# Mutations in a minibinder against a DUF1877 domain-containing protein

The target was a DUF1877 domain-containing protein from Thermomonosporaceae.

Target sequence: MGLAMSYLRLPPSLEGRRDPDGIAQLVFGRPDWRRRHPADRIADVGGAWQALHYLITGDPWDGRPPEGDVVCGGRLLTEDGTGELGMDVIYLPPERVRPVAELLAEVPFGMLAERFDAAAMAAAGVQDADRMDADACERVLRPAYERLTRLFGAAAADGQAVYKTMAPRAR

Starting binder sequence: SSFDAAGGSLLGLYKVLQQVPLDEMEEAVEKVSARGYTVESLRRNRELLDRVDVPPEIRRRFDELLELYVRYKAARGE

The predicted pose of the binder on its target:
Amino acid sequence: MGLAMSYLRLPPSLEGRRDPDGIAQLVFGRPDWRRRHPADRIADVGGAWQALHYLITGDPWDGRPPEGDVVCGGRLLTEDGTGELGMDVIYLPPERVRPVAELLAEVPFGMLAERFDAAAMAAAGVQDADRMDADACERVLRPAYERLTRLFGAAAADGQAVYKTMAPRAR
Amino acid sequence: SSFDAAGGSLLGLYKVLQQVPLDEMEEAVEKVSARGYTVESLRRNRELLDRVDVPPEIRRRFDELLELYVRYKAARGE
Repeated sequence: MGLAMSYLRLPPSLEGRRDPDGIAQLVFGRPDWRRRHPADRIADVGGAWQALHYLITGDPWDGRPPEGDVVCGGRLLTEDGTGELGMDVIYLPPERVRPVAELLAEVPFGMLAERFDAAAMAAAGVQDADRMDADACERVLRPAYERLTRLFGAAAADGQAVYKTMAPRAR
Repeated sequence: SSFDAAGGSLLGLYKVLQQVPLDEMEEAVEKVSARGYTVESLRRNRELLDRVDVPPEIRRRFDELLELYVRYKAARGE
């Protein structure tokens, strides 16, 4: 089984105006929600999410802010268990976006790549690690990290929040 | 004014299933309960697996967890 992650930067204007599930439904409830936003507001990392998290924090799940806030950190908006929406939606507010953006701007992928160890990552349960090698690290993980770096940088510059979606990966 | 993670998520279930050995499913039930899942929210997450191609073993583990969770909640009047 595998999960896939995508990220969307938006103004925090909905915060406090609706219940959490209502916000998630408003933003992601339509099947075509991706087409409703400029492409530069969306970053897809697909199945690479847990490998990126491991490289950033040193752990498959844990991590202190800001490192822990990059991939999965924030508040779950989909509190009823992803029912009709079919995905988790996680919200990271602007005040937590800024430290993440600063971290990502200061840490080049090359430093994180030193932590790459496919065998150790697979033993730790990191998704897809049993099928990763040094070439995958450069061709998949580096571009995904750079997409996140650009997304968070732009979000921080515009005072935006970041929505994170997690869904079962299509085969 | 930050939102915080809550139970009912796919991510939380995936974490539990990754971290708990097959022979320790009672621990998985306790972790799922501690995260605030209801039987209904767990069933909703199970239905998502029908919409994607997952390994039969993962589906089997989720079905086992759900069966144990139903009994766990029933024993507690929930």

Every structure and outcome described here was computed, and none was measured.

1. The predicted outcome of mutating binder Ser9 to Tyr was poorer engagement of the target. Ser9, in the loop before the first helix, had rested against target Leu76. The variant could not be placed reliably on the target, so crowding by the aromatic ring was only a possible explanation. The starting design remained the running best.

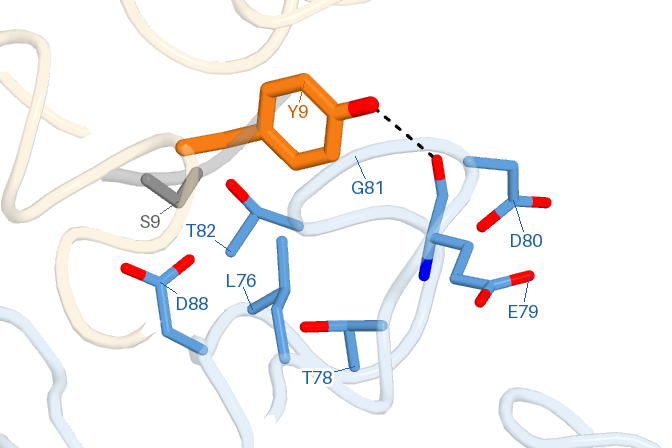
Ser9 to Tyr, with the old side chain in gray, the new one in orange, and target residues including Leu76, Glu79 and Asp88 in blue. Each close-up shows one of several predicted models, with close polar atoms joined by dashes; the text follows the consensus of the predictions, so the two can differ.

2. Val52 to Ala rendered the binder far more potent in predicted binding. In the loop after the third helix, valine had packed against target Pro168. Alanine kept that contact and also met target Gly2, forming a hydrogen bond between the two backbones. Its neighbors Arg51 and Asp53 reached target Pro168 and Met1, respectively, although binder Leu10, Tyr14 and Ile58 gave up contacts. The smaller side chain probably let the loop settle closer to the target's N-terminus. This variant became the running best.

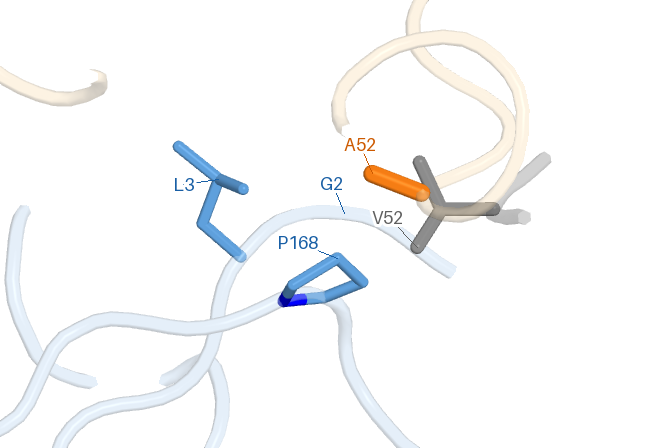
Val52 to Ala near target Gly2, Leu3 and Pro168, with the old binder superimposed on the new pose.

3. The mutation was Arg44 to Asn, and the modelled hold on the target was about as tight as before. Both side chains lay against target Gly83 from the binder's third helix, suggesting that this contact needed neither the length nor the charge of arginine. The running best kept Arg44.

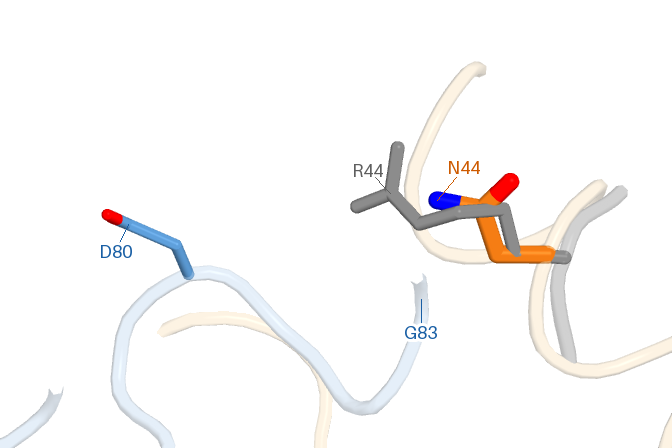
Arg44 to Asn beside target Asp80 and Gly83.

4. According to the prediction, Phe3 to Ser together with Ser9 to Gly made the binder better at holding the target. Both lay in the binder's N-terminal loop. Phe3 had packed against target Cys72 and Ile90, whereas serine found no lasting partner, and Gly9 only grazed target Leu76, Glu79 and Asp88. Binder Ala5, however, now contacted target Ile90 and made a main-chain hydrogen bond with target Gly74. A less bulky, more flexible loop may have fitted the surface better, though neither mutation was tested alone. Both were carried forward.

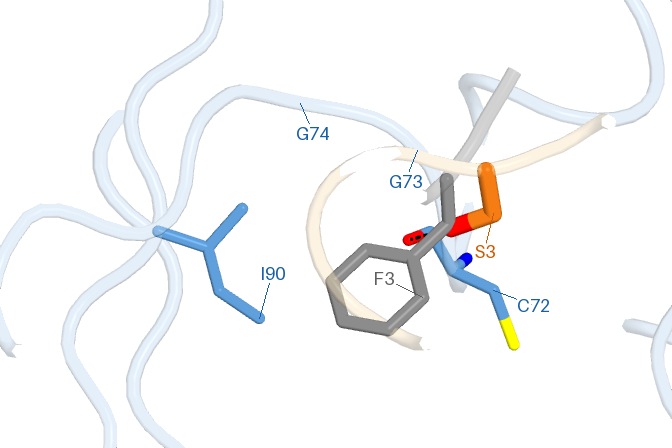
Phe3 to Ser near target Cys72, Gly73, Gly74 and Ile90.

5. The computed outcome of Ser2 to Ala with Ala52 to Ile was a large loss in engagement. Binder position 2 had no stable contact in either form. Ile52 still touched target Pro168 but lost the packing and backbone hydrogen bond with target Gly2. This agreed with trial 2 in suggesting that a branched side chain held the loop away, although an effect of Ala2 could not be excluded. Neither mutation was kept.

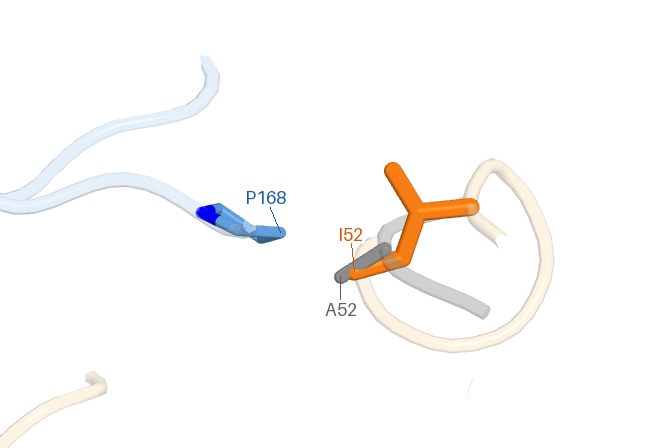
Ala52 to Ile beside target Pro168, with the old binder superimposed on the new pose.

6. Gln19 to Tyr with Leu48 to Gln rendered the binder far less potent in predicted binding. Gln19, in the first helix, had packed against target Trp61, which tyrosine only brushed. In the third helix, Leu48 had contacted target Gly86 and Pro168, while glutamine instead hydrogen-bonded to target Thr82. The binder shifted and lost its backbone bonds to target Gly2 and Gly74. A polar bond may have been a poor substitute for nonpolar packing, but the two mutations were not separated, and both were dropped.

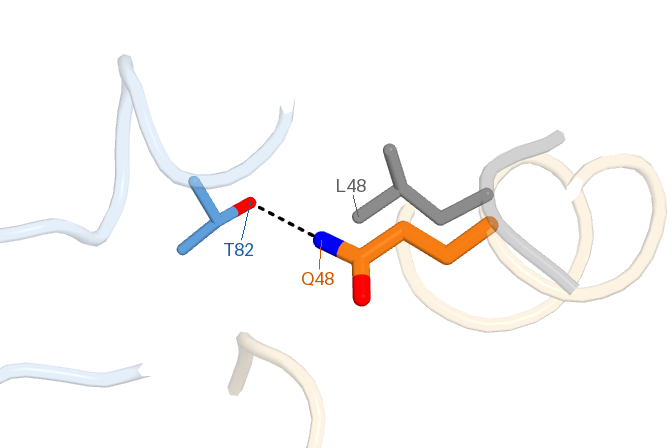
Leu48 to Gln beside target Thr82, with the old binder overlaid on the new pose.

7. The mutations were Asp4 to Gln and Gly8 to Val, and the modelled hold was looser. In the N-terminal loop, Asp4 had touched target Gly74 and formed a salt bridge with target Arg96, which neutral glutamine could not reproduce. Val8 gained packing against target Asp80 and a backbone bond with target Gly81, but binder Ala5 lost its bond to Gly74. The gains in one part of the loop apparently did not offset the losses in another, and the running best stood.

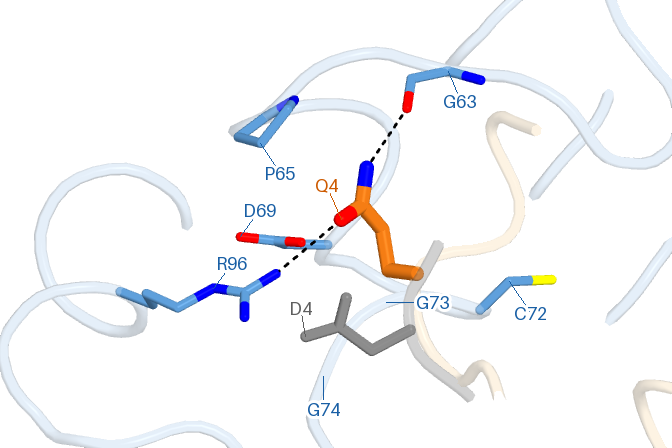
Asp4 to Gln among target residues including Cys72, Gly73, Gly74 and Arg96.

8. According to the prediction, Arg44 to Tyr made the binder worse at holding the target. In the running best, Arg44 now lay against target Thr82 and hydrogen-bonded to its backbone, whereas tyrosine bonded to the backbone of target Gly86. Since asparagine had been tolerated, a rigid ring beside this target loop was a likelier cause than the loss of charge. Arg44 was retained.

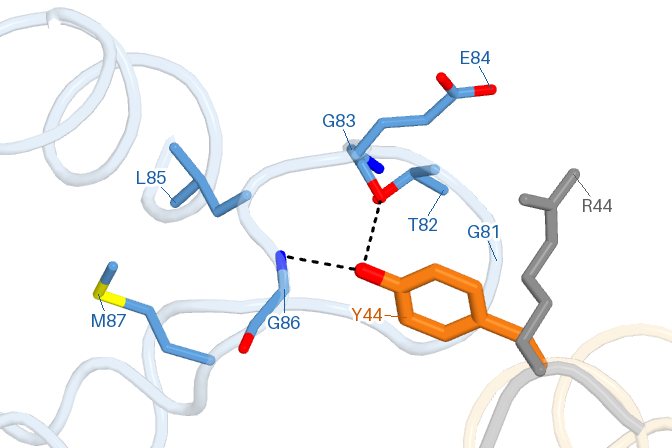
Arg44 to Tyr alongside the target segment from Gly81 to Met87.

9. The predicted outcome of Leu11 to Phe with Gln18 to Arg was a loss in engagement. Both lay in the first helix. Phe11 preserved leucine's contacts with target Trp49, Trp61, Met166 and Asp88, and added Cys72. Arg18 kept a hydrogen bond to the backbone of target Gly125 but lacked glutamine's bonds to target Gln50 and Trp61. Farther away, the salt bridge to target Arg96 and the backbone bond to target Gly2 disappeared. Either mutation could have been responsible, and neither was adopted.

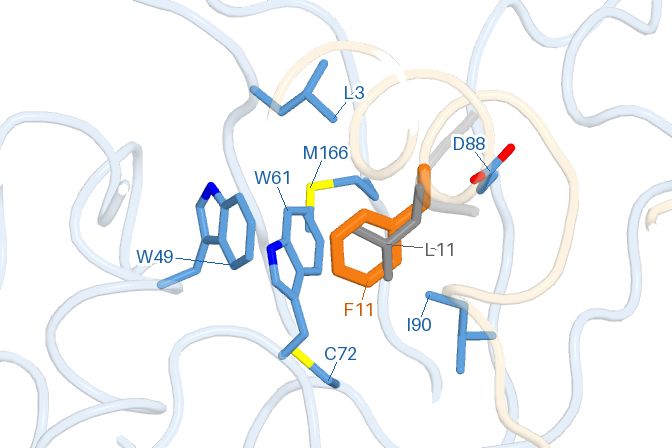
Leu11 to Phe among target residues including Trp49, Trp61, Cys72 and Met166.

10. Phe62 to Ala rendered the binder more potent in predicted binding. This position in the fourth helix made no lasting contact with the target before or after, and the only gain was between binder Leu10 and target Ala167. The contacts did not clearly explain the result, though the binder's helices may have repacked. The mutation joined the running best.

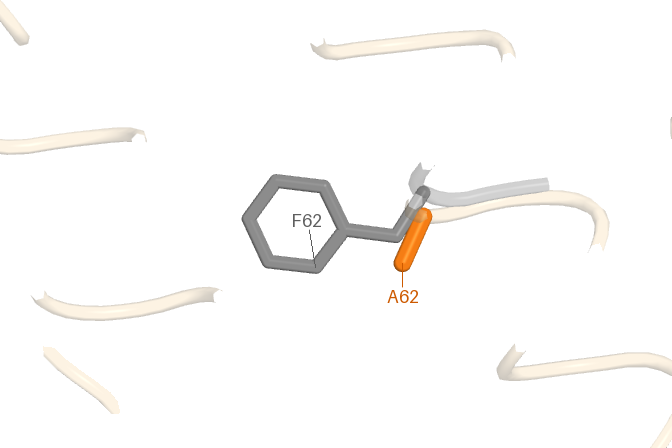
Phe62 to Ala, with no target residue near enough to be shown.

11. The mutations were Gln18 to Arg and Ser41 to Ala, and the modelled hold was looser. Position 41, in the third helix, went from no stable contact to a glancing one with target Asp80. Arg18 still reached target Trp61 and Gly125, but again lost the hydrogen bonds to Gln50 and Trp61, while binder Lys15 gained a salt bridge with target Asp62. Glutamine's amide can both donate and accept hydrogen bonds, whereas the arginine side chain only donates. That difference could account for both this trial and trial 9, although neither isolated Arg18. The pair was discarded.

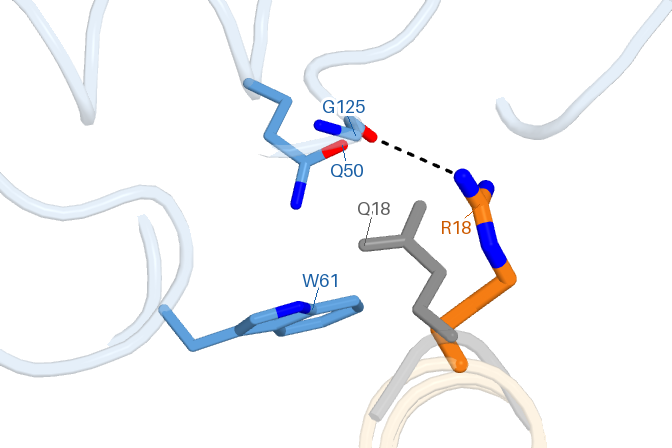
Gln18 to Arg near target Gln50, Trp61 and Gly125.

12. According to the prediction, Leu11 to Pro with Arg44 to Phe made the binder far worse at holding the target. Leu11 had packed against target Trp49, Trp61 and Met166, with its backbone hydrogen-bonded to target Asp88, while Arg44 had only skimmed target Gly83. The variant had no dependable binding pose from which to read new contacts. Proline lacks both a backbone NH and leucine's reach, which made it a plausible cause, but a ring at position 44 had also been unfavorable in trial 8. Neither mutation was kept.

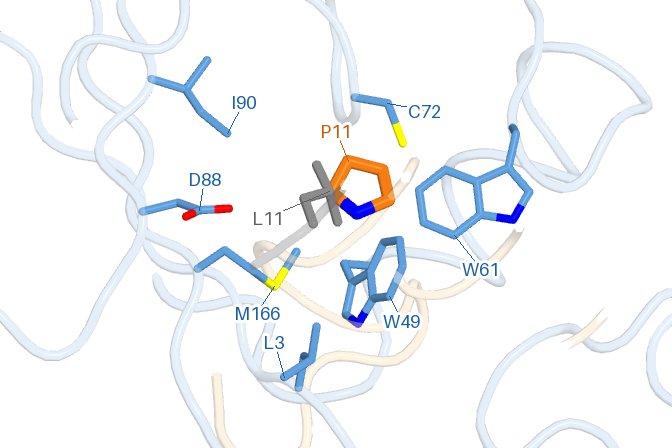
Leu11 to Pro, with the variant placed on the earlier design's pose near target Trp49, Trp61, Asp88 and Met166.

13. The computed outcome of Lys15 to Arg with Ser41 to Asp was essentially no change in engagement. In the first helix, Arg15 lay against target Trp61 as lysine had, and added a salt bridge with target Asp62. Asp41, like serine, had no steady partner, and binder Leu10 lost its contact with target Ala167. Competition from water may have left the new ion pair worth little. The running best was unchanged.

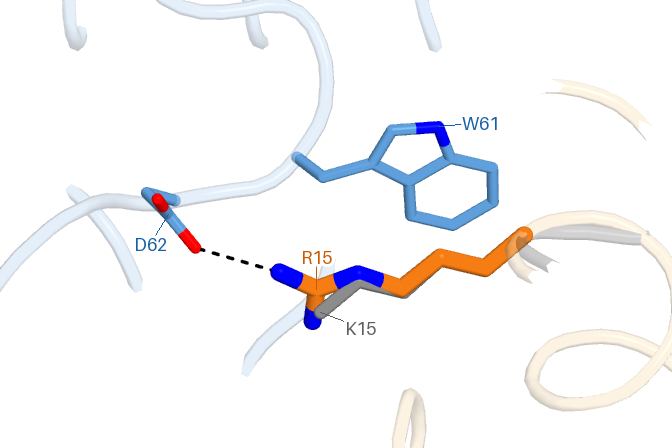
Lys15 to Arg beside target Trp61 and Asp62.

14. Leu10 to Glu rendered the binder far less potent in predicted binding. At the start of the first helix, leucine had packed against target Leu3 and Ala167. Glutamate kept the backbone bond to target Asp88 but turned to target Gly83 and the backbone of Gly86. The binder moved, separating its Tyr14 from target Trp49 and breaking its hydrogen bonds to target Gln50 and Gly74. The nonpolar patch probably could not accommodate a charged group. Leu10 was retained.

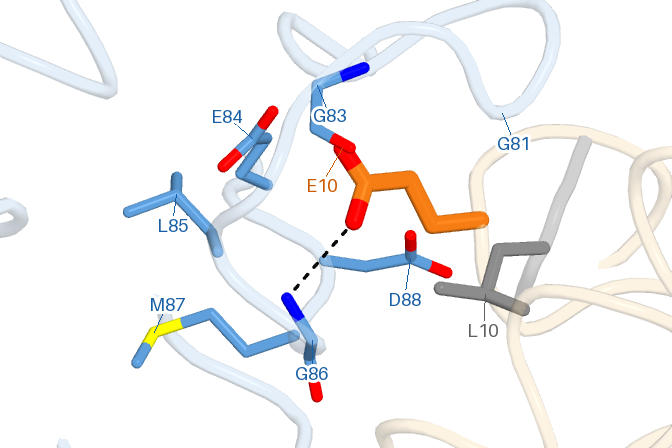
Leu10 to Glu near target Gly83, Gly86 and Asp88, with the old binder overlaid on the new pose.

15. The mutations were Ser3 to Tyr and Ala6 to Ile, and the modelled hold was looser. Ser3 had lightly touched target Gly74 and Arg75, and Ala6 had rested against target Trp61. Neither replacement made a stable contact, and binder Ala5 lost its grip on target Gly74 and Ile90. Added bulk at one or both positions may have lifted the N-terminal loop, consistent with trial 4. Both mutations were set aside.

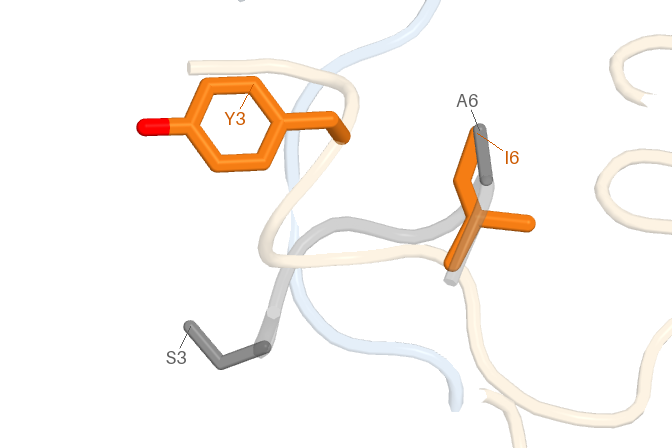
Ser3 to Tyr and Ala6 to Ile, with the old binder superimposed on the new pose and no target residue close enough to be shown.

16. According to the prediction, Asp53 to Glu made the binder neither appreciably better nor worse at holding the target. This loop residue kept its contact with target Met1 and gained a salt bridge with target Arg171, while binder Lys15 paired with target Asp62. As in trial 13, extra ion pairs appeared to contribute little. The running best kept Asp53.

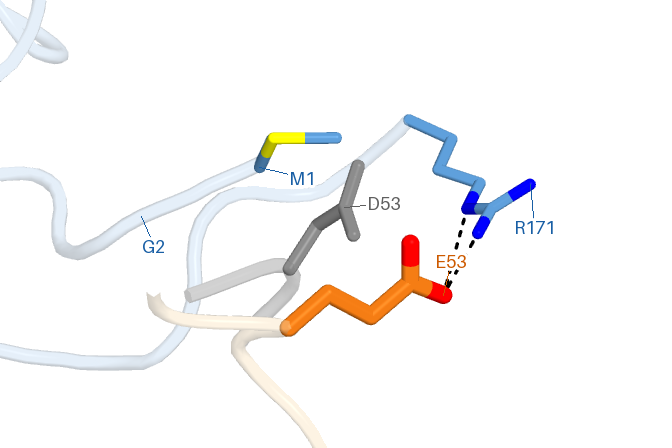
Asp53 to Glu near target Met1, Gly2 and Arg171.

17. The predicted outcome of Leu49 to Ala was a large loss in engagement. Leu49, in the third helix, had only grazed target Leu3, and alanine made no lasting contact. So small a difference did not explain the size of the effect. The leucine may instead have supported the binder's own fold, and it was retained.

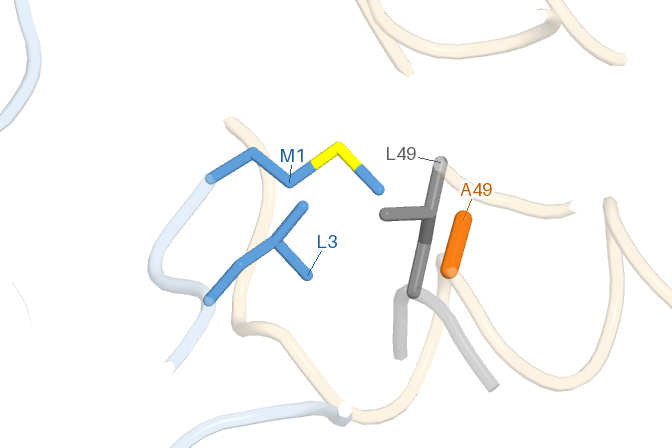
Leu49 to Ala near target Met1 and Leu3.

The best design overall came from trial 10 and carried Phe3 to Ser, Ser9 to Gly, Val52 to Ala and Phe62 to Ala. It was predicted to bind far better than the starting design, and its interface was modelled with confidence.

Final binder sequence: SSSDAAGGGLLGLYKVLQQVPLDEMEEAVEKVSARGYTVESLRRNRELLDRADVPPEIRRRADELLELYVRYKAARGE

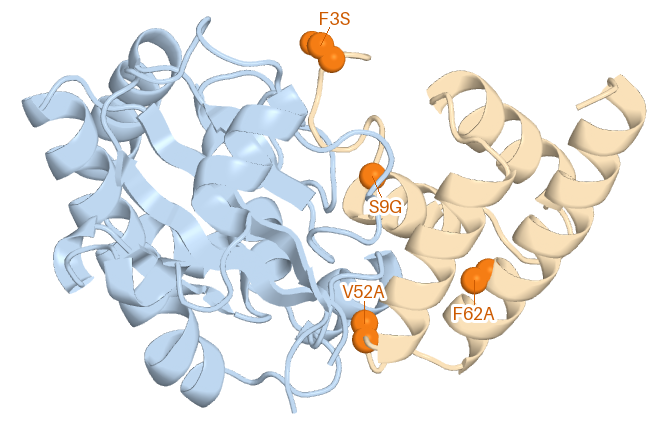
The whole final complex, with the target in pale blue, the binder in pale orange, and the side chains that differ from the start as orange spheres.

Against this target, the predictions favored a first helix with nonpolar side chains at positions 10 and 11: Leu10 against target Leu3 and Ala167, and Leu11 against target Trp49, Trp61 and Met166, both with backbones free to bond to target Asp88. Binder Tyr14 laid a ring against the same tryptophans, Lys15 and Gln19 added packing on Trp61, and Gln18 supplied an amide for target Gln50, Trp61 and Gly125. Around this helix, they favored small residues in the N-terminal loop, alanine at position 52 beside target Gly2 and Pro168, leucines at 48 and 49, and alanine over phenylalanine at 62.

The predictions disfavored a negative charge at binder position 10, tyrosine at 9 or 44, branching at 52 and truncation of Leu49. Proline or phenylalanine at 11, arginine at 18 and glutamine at 48 also appeared only in poorer variants, though always alongside another mutation. Additional salt bridges to target Asp62 or Arg171 brought no predicted advantage.